# Designing a minibinder against DegU

The target, from the bacterial transcriptional regulatory protein DegU: MIKVSIIEDHPDFRRGLAYLLSATDGFECIDMFISAEDAIENLSGKEDLVLLDINLPNLSGIDAIPIFKKKYPNLKIIMLTIFDDDDNIMKAILAGADGYLLKKTSPSKILTSLEEGMEGGSPMTASIAKKVITLFKNYIPNKSGNFSLTQRELEILNLLVEGLDNSSIAEKLFISIQTVRNHVRHIYEKLQVHSKSQAVVKAIREGLI

The starting binder, 69 residues long: SKNKKVSKLLEFLDIIFDSSKEEVEKKFKEKSDSLDEEYKKIILEVIDAYFKDPIKLYEKLYELKKIEQ

Folding the sequences together gives this model.
Amino acid sequence: MIKVSIIEDHPDFRRGLAYLLSATDGFECIDMFISAEDAIENLSGKEDLVLLDINLPNLSGIDAIPIFKKKYPNLKIIMLTIFDDDDNIMKAILAGADGYLLKKTSPSKILTSLEEGMEGGSPMTASIAKKVITLFKNYIPNKSGNFSLTQRELEILNLLVEGLDNSSIAEKLFISIQTVRNHVRHIYEKLQVHSKSQAVVKAIREGLI
Amino acid sequence: SKNKKVSKLLEFLDIIFDSSKEEVEKKFKEKSDSLDEEYKKIILEVIDAYFKDPIKLYEKLYELKKIEQ
């Protein structure tokens, strides 16, 4: 029996979802809340998880996540929302959400996802899961040396961006062309690119120079 | 106890995943002989709402609870 409370301000969606849960074997709807503040204060403590919308009056669902986690450390927080943009997904996951589902998902898939979440998964729709993987691949703070580039590799990367070829770099830095080629290979490995053009684009976009 | 009519609705919704609206409506009509006409009408509205806007199906689903009481 999966015990669920709902935090959603849209009355017809909230009531329909509660009915679905209560009428389905293996699920129980414990309570419904219109606001995050009310839910934080009045959650029964019997819930296995909450379905939490982002767009709520006053306190947003995303801002509520760390407050829920602090007060109810074992509670699973599963977002159920219309928002599929990268910013909302990233903010929710970083705030501690245990899953992220879209309201346009079929009811049977929502229920199946909640069952998977109780078995140790992070319930996400397929489109959201792909976005999360992409976002985490690209989530590296942009600091000097962000891709673990050495000072020498940064020097060579700057010269590549300036348009110098390997022989010109070797001459400018007073090293062999083979040494430059080795550094360029390591730069490409660390940036996860396959060409000079890709390295230059990534250096500019990520602010490495 | 759990509502058997909602369990039947979920069975019908499971078949819509790879089906057209017309196929879903056809299969519902074939399997719905034991349901009263008011309930059939509401389920057809739920199916229609799902194909237009999946979020709207929840509004129609709650209407189904009202007629069962």

The site on DegU has two parts. One is a helix bearing nonpolar and aromatic side chains (Phe13, Leu17, Tyr19, Leu20, Ala23) beside charged Asp12 and Arg15. The other is a loop, Lys103 to Ser106, that leads into a helix at Pro107 and Ser108. The starting binder meets them mainly with its helices 1 and 4.

All structures and binding outcomes here are computed predictions, and none comes from an experiment. Each round makes two substitutions in the running best and is judged against it.

## 1. L57V and L61I

What happens when two leucines in helix 4 become beta-branched residues?

The variant outperforms the start in silico and becomes the running best. Binder Val57 keeps the leucine's contact with target Pro107, while position 61 stays on target Tyr19 and trades Leu20 for Pro107. The new shapes may fit better around the proline ring, though neither can be credited alone.

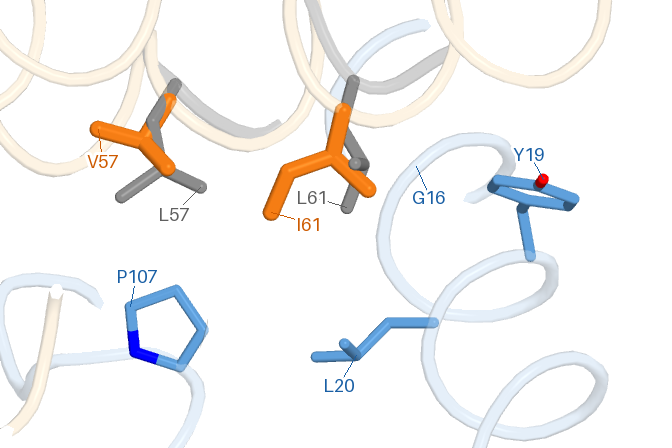
L57V and L61I beside target Tyr19, Leu20 and Pro107, with old side chains gray, new ones orange and target residues blue. These views use one predicted model apiece and draw its polar contacts as dashes; a bond that most other predictions lack is treated as absent in the text.

## 2. I55L and Y62N

How does helix 4 fare with leucine for isoleucine and a small amide for tyrosine?

This is a predicted loss, and the running best stands. Beforehand, binder Ile55 rests on target Phe13 and Lys103, and binder Tyr62 on target Arg15 and Gly16. The variant cannot be placed reliably, so its contacts are unknown. Losing the ring that covers the arginine is one possible cause.

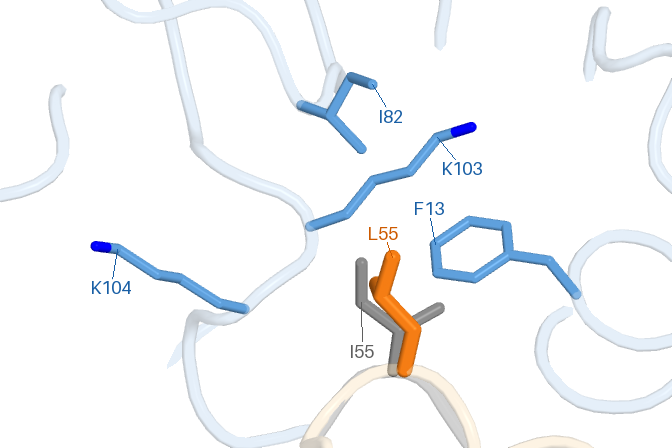
I55L among target Phe13, Ile82, Lys103 and Lys104.

## 3. F17Y and I55L

What if I55L comes instead with a hydroxyl added to a loop phenylalanine?

The design is expected to be a stronger binder, and both substitutions carry forward. Binder Phe17 has no steady contact, whereas Tyr17 lies along target Lys104 to Pro107. A ring with a polar tip plausibly suits this partly polar stretch. Binder Leu55 keeps the isoleucine's partners. Elsewhere, binder Leu64 gains target Tyr19, while binder Pro54 leaves target Lys104 and positions 57 and 61 leave target Pro107.

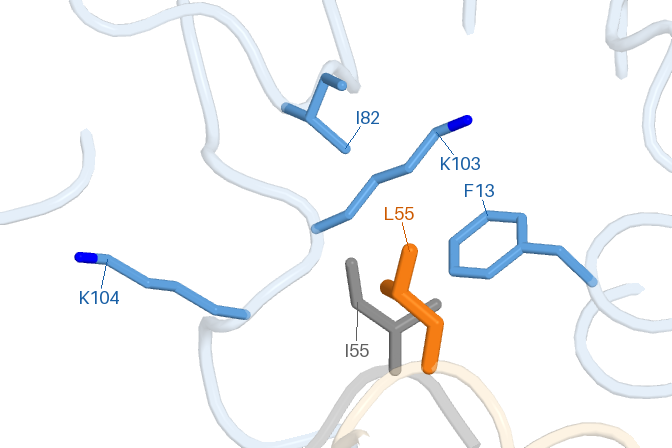
I55L with target Phe13, Ile82, Lys103 and Lys104.

## 4. N3H and I42F

What comes of placing histidine in helix 1 and phenylalanine in helix 3?

A predicted gain follows, giving a new running best. Binder Asn3 hydrogen-bonds to target Tyr19 and, backbone to backbone, to Ala23; His3 instead rests against that alanine. Position 42 has no steady target contact in either form. Binder Ile61 picks up target Gly16 and Leu20, but other contacts lapse, so the interface offers no clear explanation.

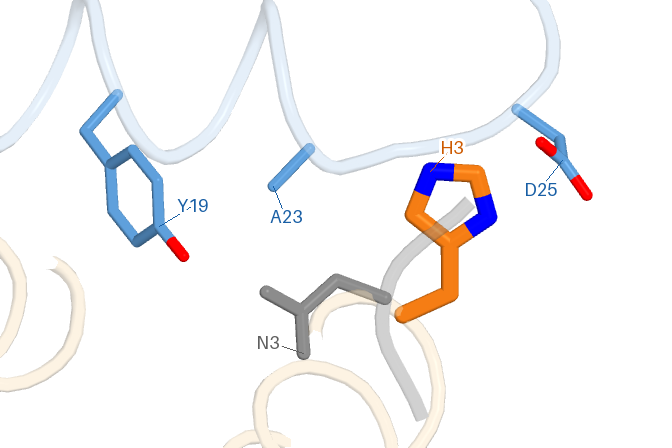
N3H near target Tyr19, Ala23 and Asp25.

## 5. V6F and E59L

Does it matter if a valine in helix 1 grows and a glutamate in helix 4 turns nonpolar?

Predicted binding is about the same, and neither substitution is kept. Binder Phe6 adds target Leu20 to the valine's partners, Tyr19 and Ala23, and binder Leu59 removes a negative charge from beside target Asp12. However, binder Leu10 and Ile61 both lose target Leu20, which may cancel any benefit.

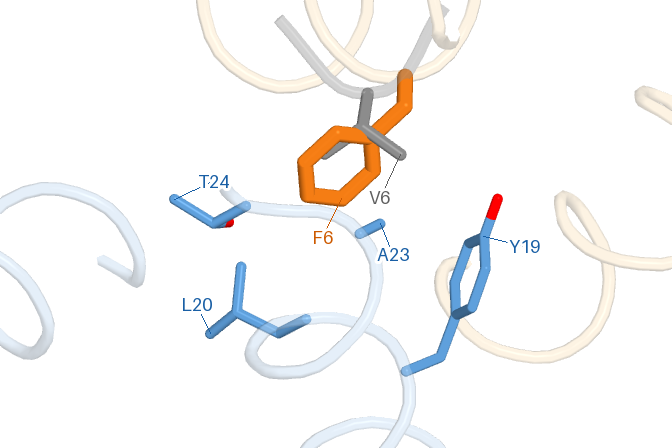
V6F beside target Tyr19, Leu20, Ala23 and Thr24.

## 6. H3F and K65M

How does the binder respond to nonpolar side chains early in helix 1 and late in helix 4?

By the model it is far less likely to bind, and the variant is dropped. Binder Phe3 still meets target Ala23, and binder Met65 still meets target Tyr19, so the contacts do not explain so large a loss. These positions may prefer polar groups, perhaps including a positive charge near the tyrosine ring.

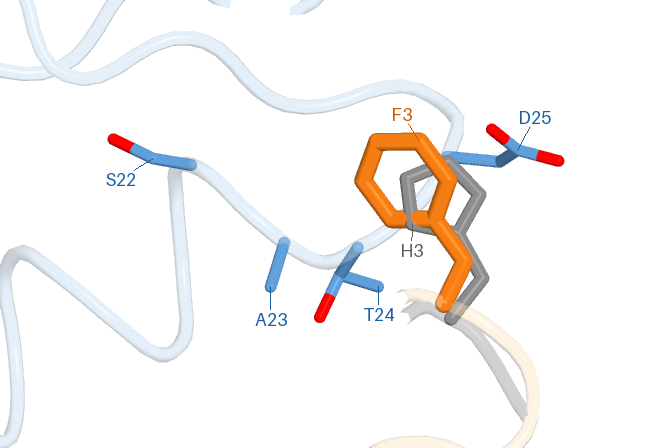
H3F with target Ser22, Ala23, Thr24 and Asp25.

## 7. K2R and L64I

What do conservative swaps in helices 1 and 4 achieve?

The variant roughly ties in silico, leaving the running best in place. Binder Arg2 reaches target Tyr19, where the lysine has no steady partner, and binder Ile64 sits against the same ring, which the leucine only grazes. Binder His3 also gains a hydrogen bond to the backbone of target Ala23. Added contacts need not improve a prediction.

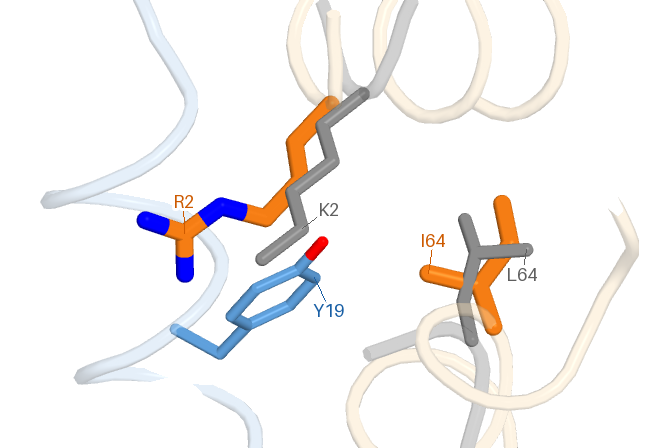
K2R and L64I around target Tyr19.

## 8. L13F and Y17E

Suppose helix 1 gains a ring while the loop exchanges one for an acid: what follows?

The pair is predicted to destabilize the complex and is discarded. Binder Phe13 keeps the leucine's contact with target Pro107 and adds Ser106. Binder Glu17 hydrogen-bonds to target Ser106 but gives up the tyrosine's spread from Lys104 to Pro107. The hydrogen bond may be poor compensation for that broad surface.

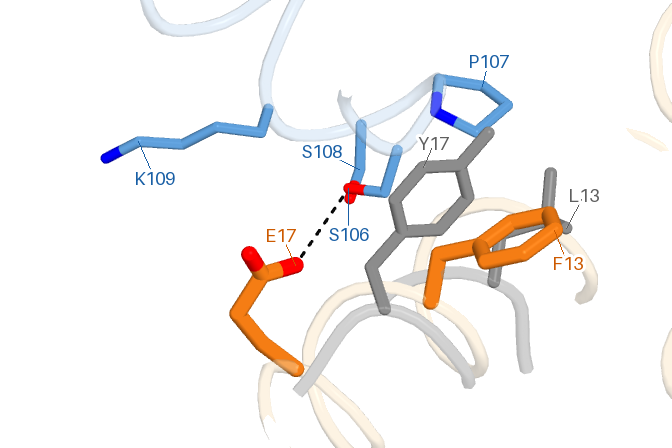
Y17E and L13F near target Ser106 to Lys109, with the old binder laid onto the new pose.

## 9. Y62E and K65W

What is the effect of bringing glutamate and tryptophan into helix 4?

The design underperforms in silico and is set aside. Binder Glu62 stays on target Arg15, as the tyrosine does, and forms a salt bridge with it, but also lies near the like charge of target Asp12. Binder Trp65 extends from target Tyr19 to Ser22 and Ala23, while binder Val6 loses that tyrosine. Repulsion, crowding or the missing lysine charge could outweigh the additions.

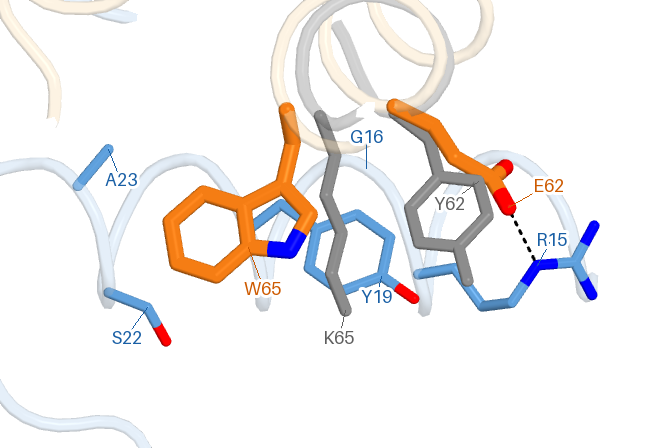
Y62E and K65W with target Arg15, Tyr19, Ser22 and Ala23.

## 10. V6W and Y17T

How does a much larger residue in helix 1 combine with a smaller one in the loop?

The predicted loss is large, and the running best is unchanged. Binder Trp6 adds target Leu20 and a hydrogen bond to the Ala23 backbone, but binder Leu10 and His3 respectively lose those same partners. Binder Thr17 touches only target Lys109, abandoning Lys104 to Pro107. Displaced neighbors and the lost loop contact may both contribute.

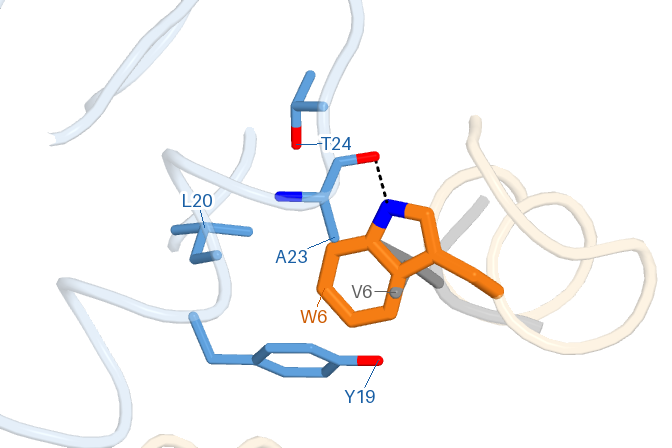
V6W among target Tyr19, Leu20, Ala23 and Thr24.

## 11. L10V and Y62S

What happens when a side chain shrinks in each of helices 1 and 4?

A weaker binder is expected, so neither substitution stays. Binder Val10 meets target Ser108 in place of Leu20, exchanging a hydrophobic partner for a polar one. Binder Ser62 still touches target Arg15, though it presumably covers less of it than a ring does.

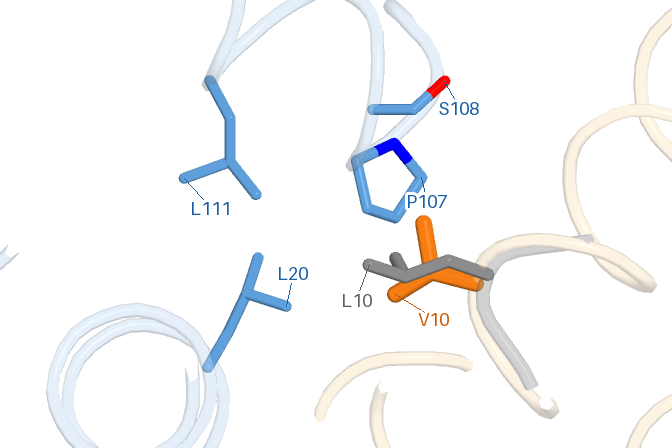
L10V near target Leu20, Pro107, Ser108 and Leu111.

## 12. L64V and K65R

How do valine and arginine fare as neighbors late in helix 4?

Together they are predicted to stabilize the complex, and this becomes the running best. Binder Val64 only brushes target Tyr19 and binder Arg65 leans on it, much like their predecessors. In helix 1, binder Lys2 gains target Tyr19, and binder His3 gains target Thr24 and Asp25. Arginine's flat, charged end may suit the aromatic ring, but its effect is not isolated.

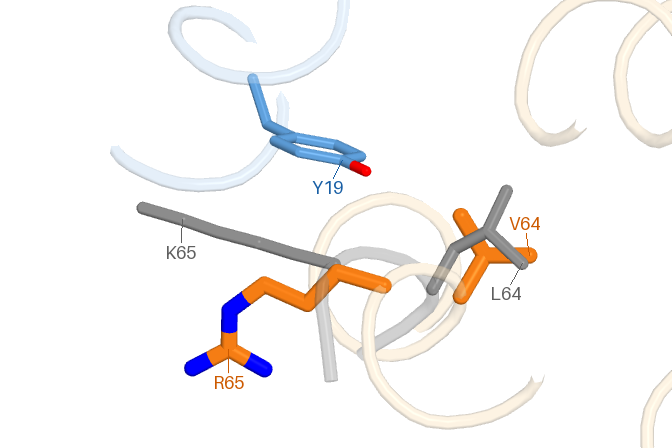
K65R and L64V beside target Tyr19.

## 13. V6L and Y58L

What if leucine replaces both a helix 1 valine and a helix 4 tyrosine?

The variant underperforms by a wide margin in silico and is dropped. Binder Leu6 keeps target Ala23 but loses Tyr19, and binder Lys2 and His3 shed contacts too. Binder Leu58 retains target Phe13, Gly16 and Leu17, yet may fill the space over the glycine less well than a broad ring.

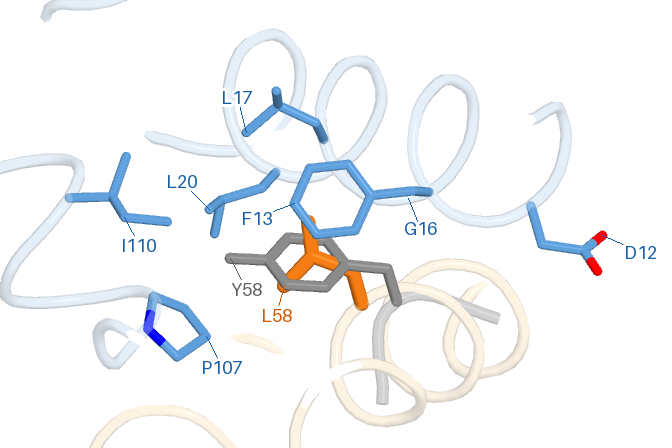
Y58L among target Phe13, Gly16, Leu17, Leu20 and Pro107.

## 14. L55I and Y62W

What results from restoring isoleucine and enlarging an aromatic ring in helix 4?

By the model, binding is less likely, and the running best holds. Binder Ile55 keeps target Phe13 and Lys103, and binder Trp62 keeps target Arg15 and Tyr19. Binder Asp18 gains a salt bridge to target Lys109, while binder Lys2 and His3 lose contacts along target Ala23 to Asp25. The local contacts leave the loss unexplained.

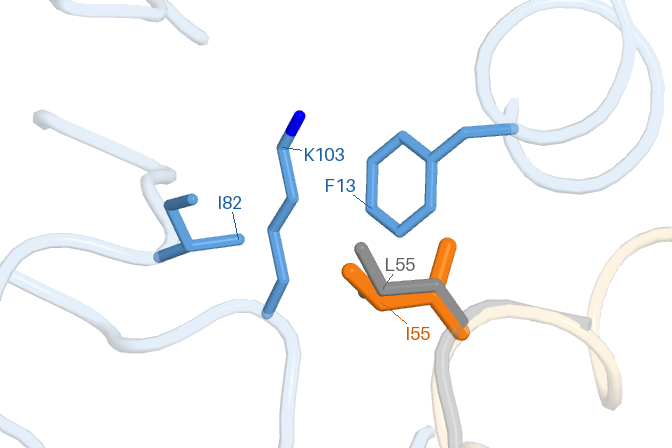
L55I with target Phe13, Ile82 and Lys103.

## 15. Y17H and R65I

How does the design do with histidine in the loop and isoleucine in helix 4?

It is expected to be a much weaker binder and is not kept. In the running best, binder Tyr17 covers target Thr105 to Pro107, and binder Arg65 lies on target Tyr19. No dependable arrangement emerges for the variant, so any reason is tentative, but it may disturb both parts of the site at once.

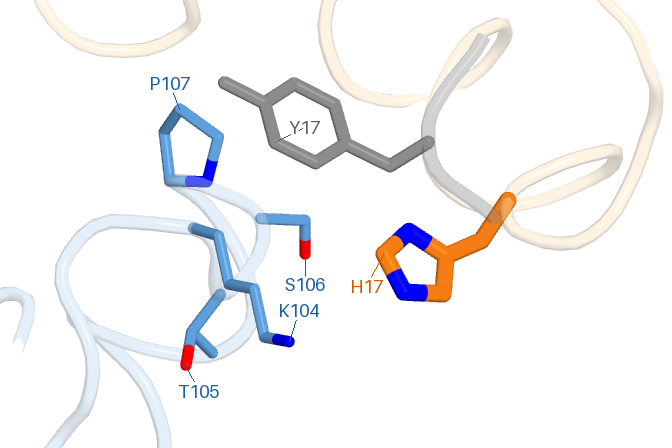
Y17H near target Lys104 to Pro107, with the variant laid onto the earlier design's pose.

## 16. L10V and D14G

What follows when L10V is paired with a glycine in helix 1?

The result is a large predicted loss, and both substitutions are discarded. Binder Val10 again trades target Leu20 for Ser108. Binder Asp14 hydrogen-bonds to that serine, whereas Gly14 scarcely reaches it. Glycine also tends to loosen helices, which might explain why binder Lys2 and His3 lose contacts.

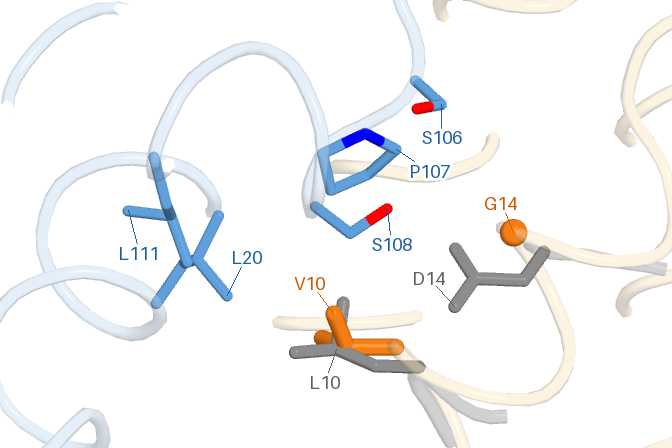
L10V and D14G with target Leu20, Pro107, Ser108 and Leu111.

## The final design

The overall best comes from round 12: SKHKKVSKLLEFLDIIYDSSKEEVEKKFKEKSDSLDEEYKKFILEVIDAYFKDPLKVYEKIYEVRKIEQ

It carries N3H, F17Y, I42F, I55L, L57V, L61I, L64V and K65R. It far outperforms the start in silico, and its interface is predicted with confidence.

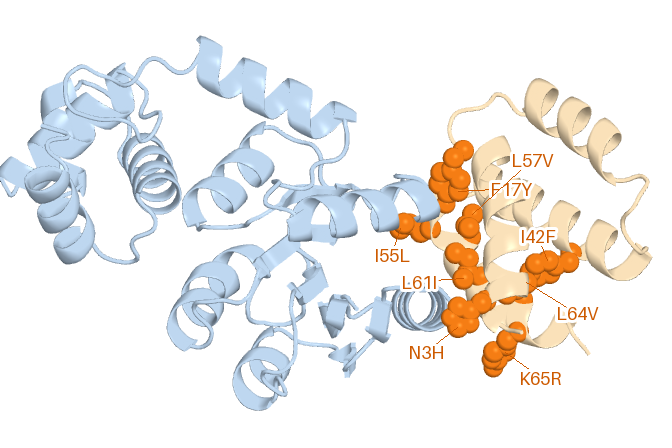
The whole final complex, with the target pale blue, the binder pale orange and side chains that differ from the start as orange spheres.

## What DegU wants from a binder

Because substitutions come in pairs, preferences at single positions are inferences. Along the target helix, the predictions favor nonpolar packing: binder Leu55 and Tyr58 around target Phe13, binder Leu10 and Ile61 on target Leu20, and a compact binder Val6 against target Tyr19 and Ala23. They also favor binder Tyr62 over target Arg15, a positive side chain at binder position 65 against target Tyr19, and polar binder His3 near target Asp25.

On the other part of the site, they favor binder Tyr17 along target Thr105 to Pro107, binder Leu13 on the proline, and a hydrogen bond from binder Asp14 to target Ser108.

The predictions argue against replacing the binder's tyrosines at 17, 58 and 62, shortening its Leu10, putting glycine at 14 or removing the charge at 65. Extra bulk at binder position 6 brings no predicted gain, and each time it comes with neighbors losing contacts of their own.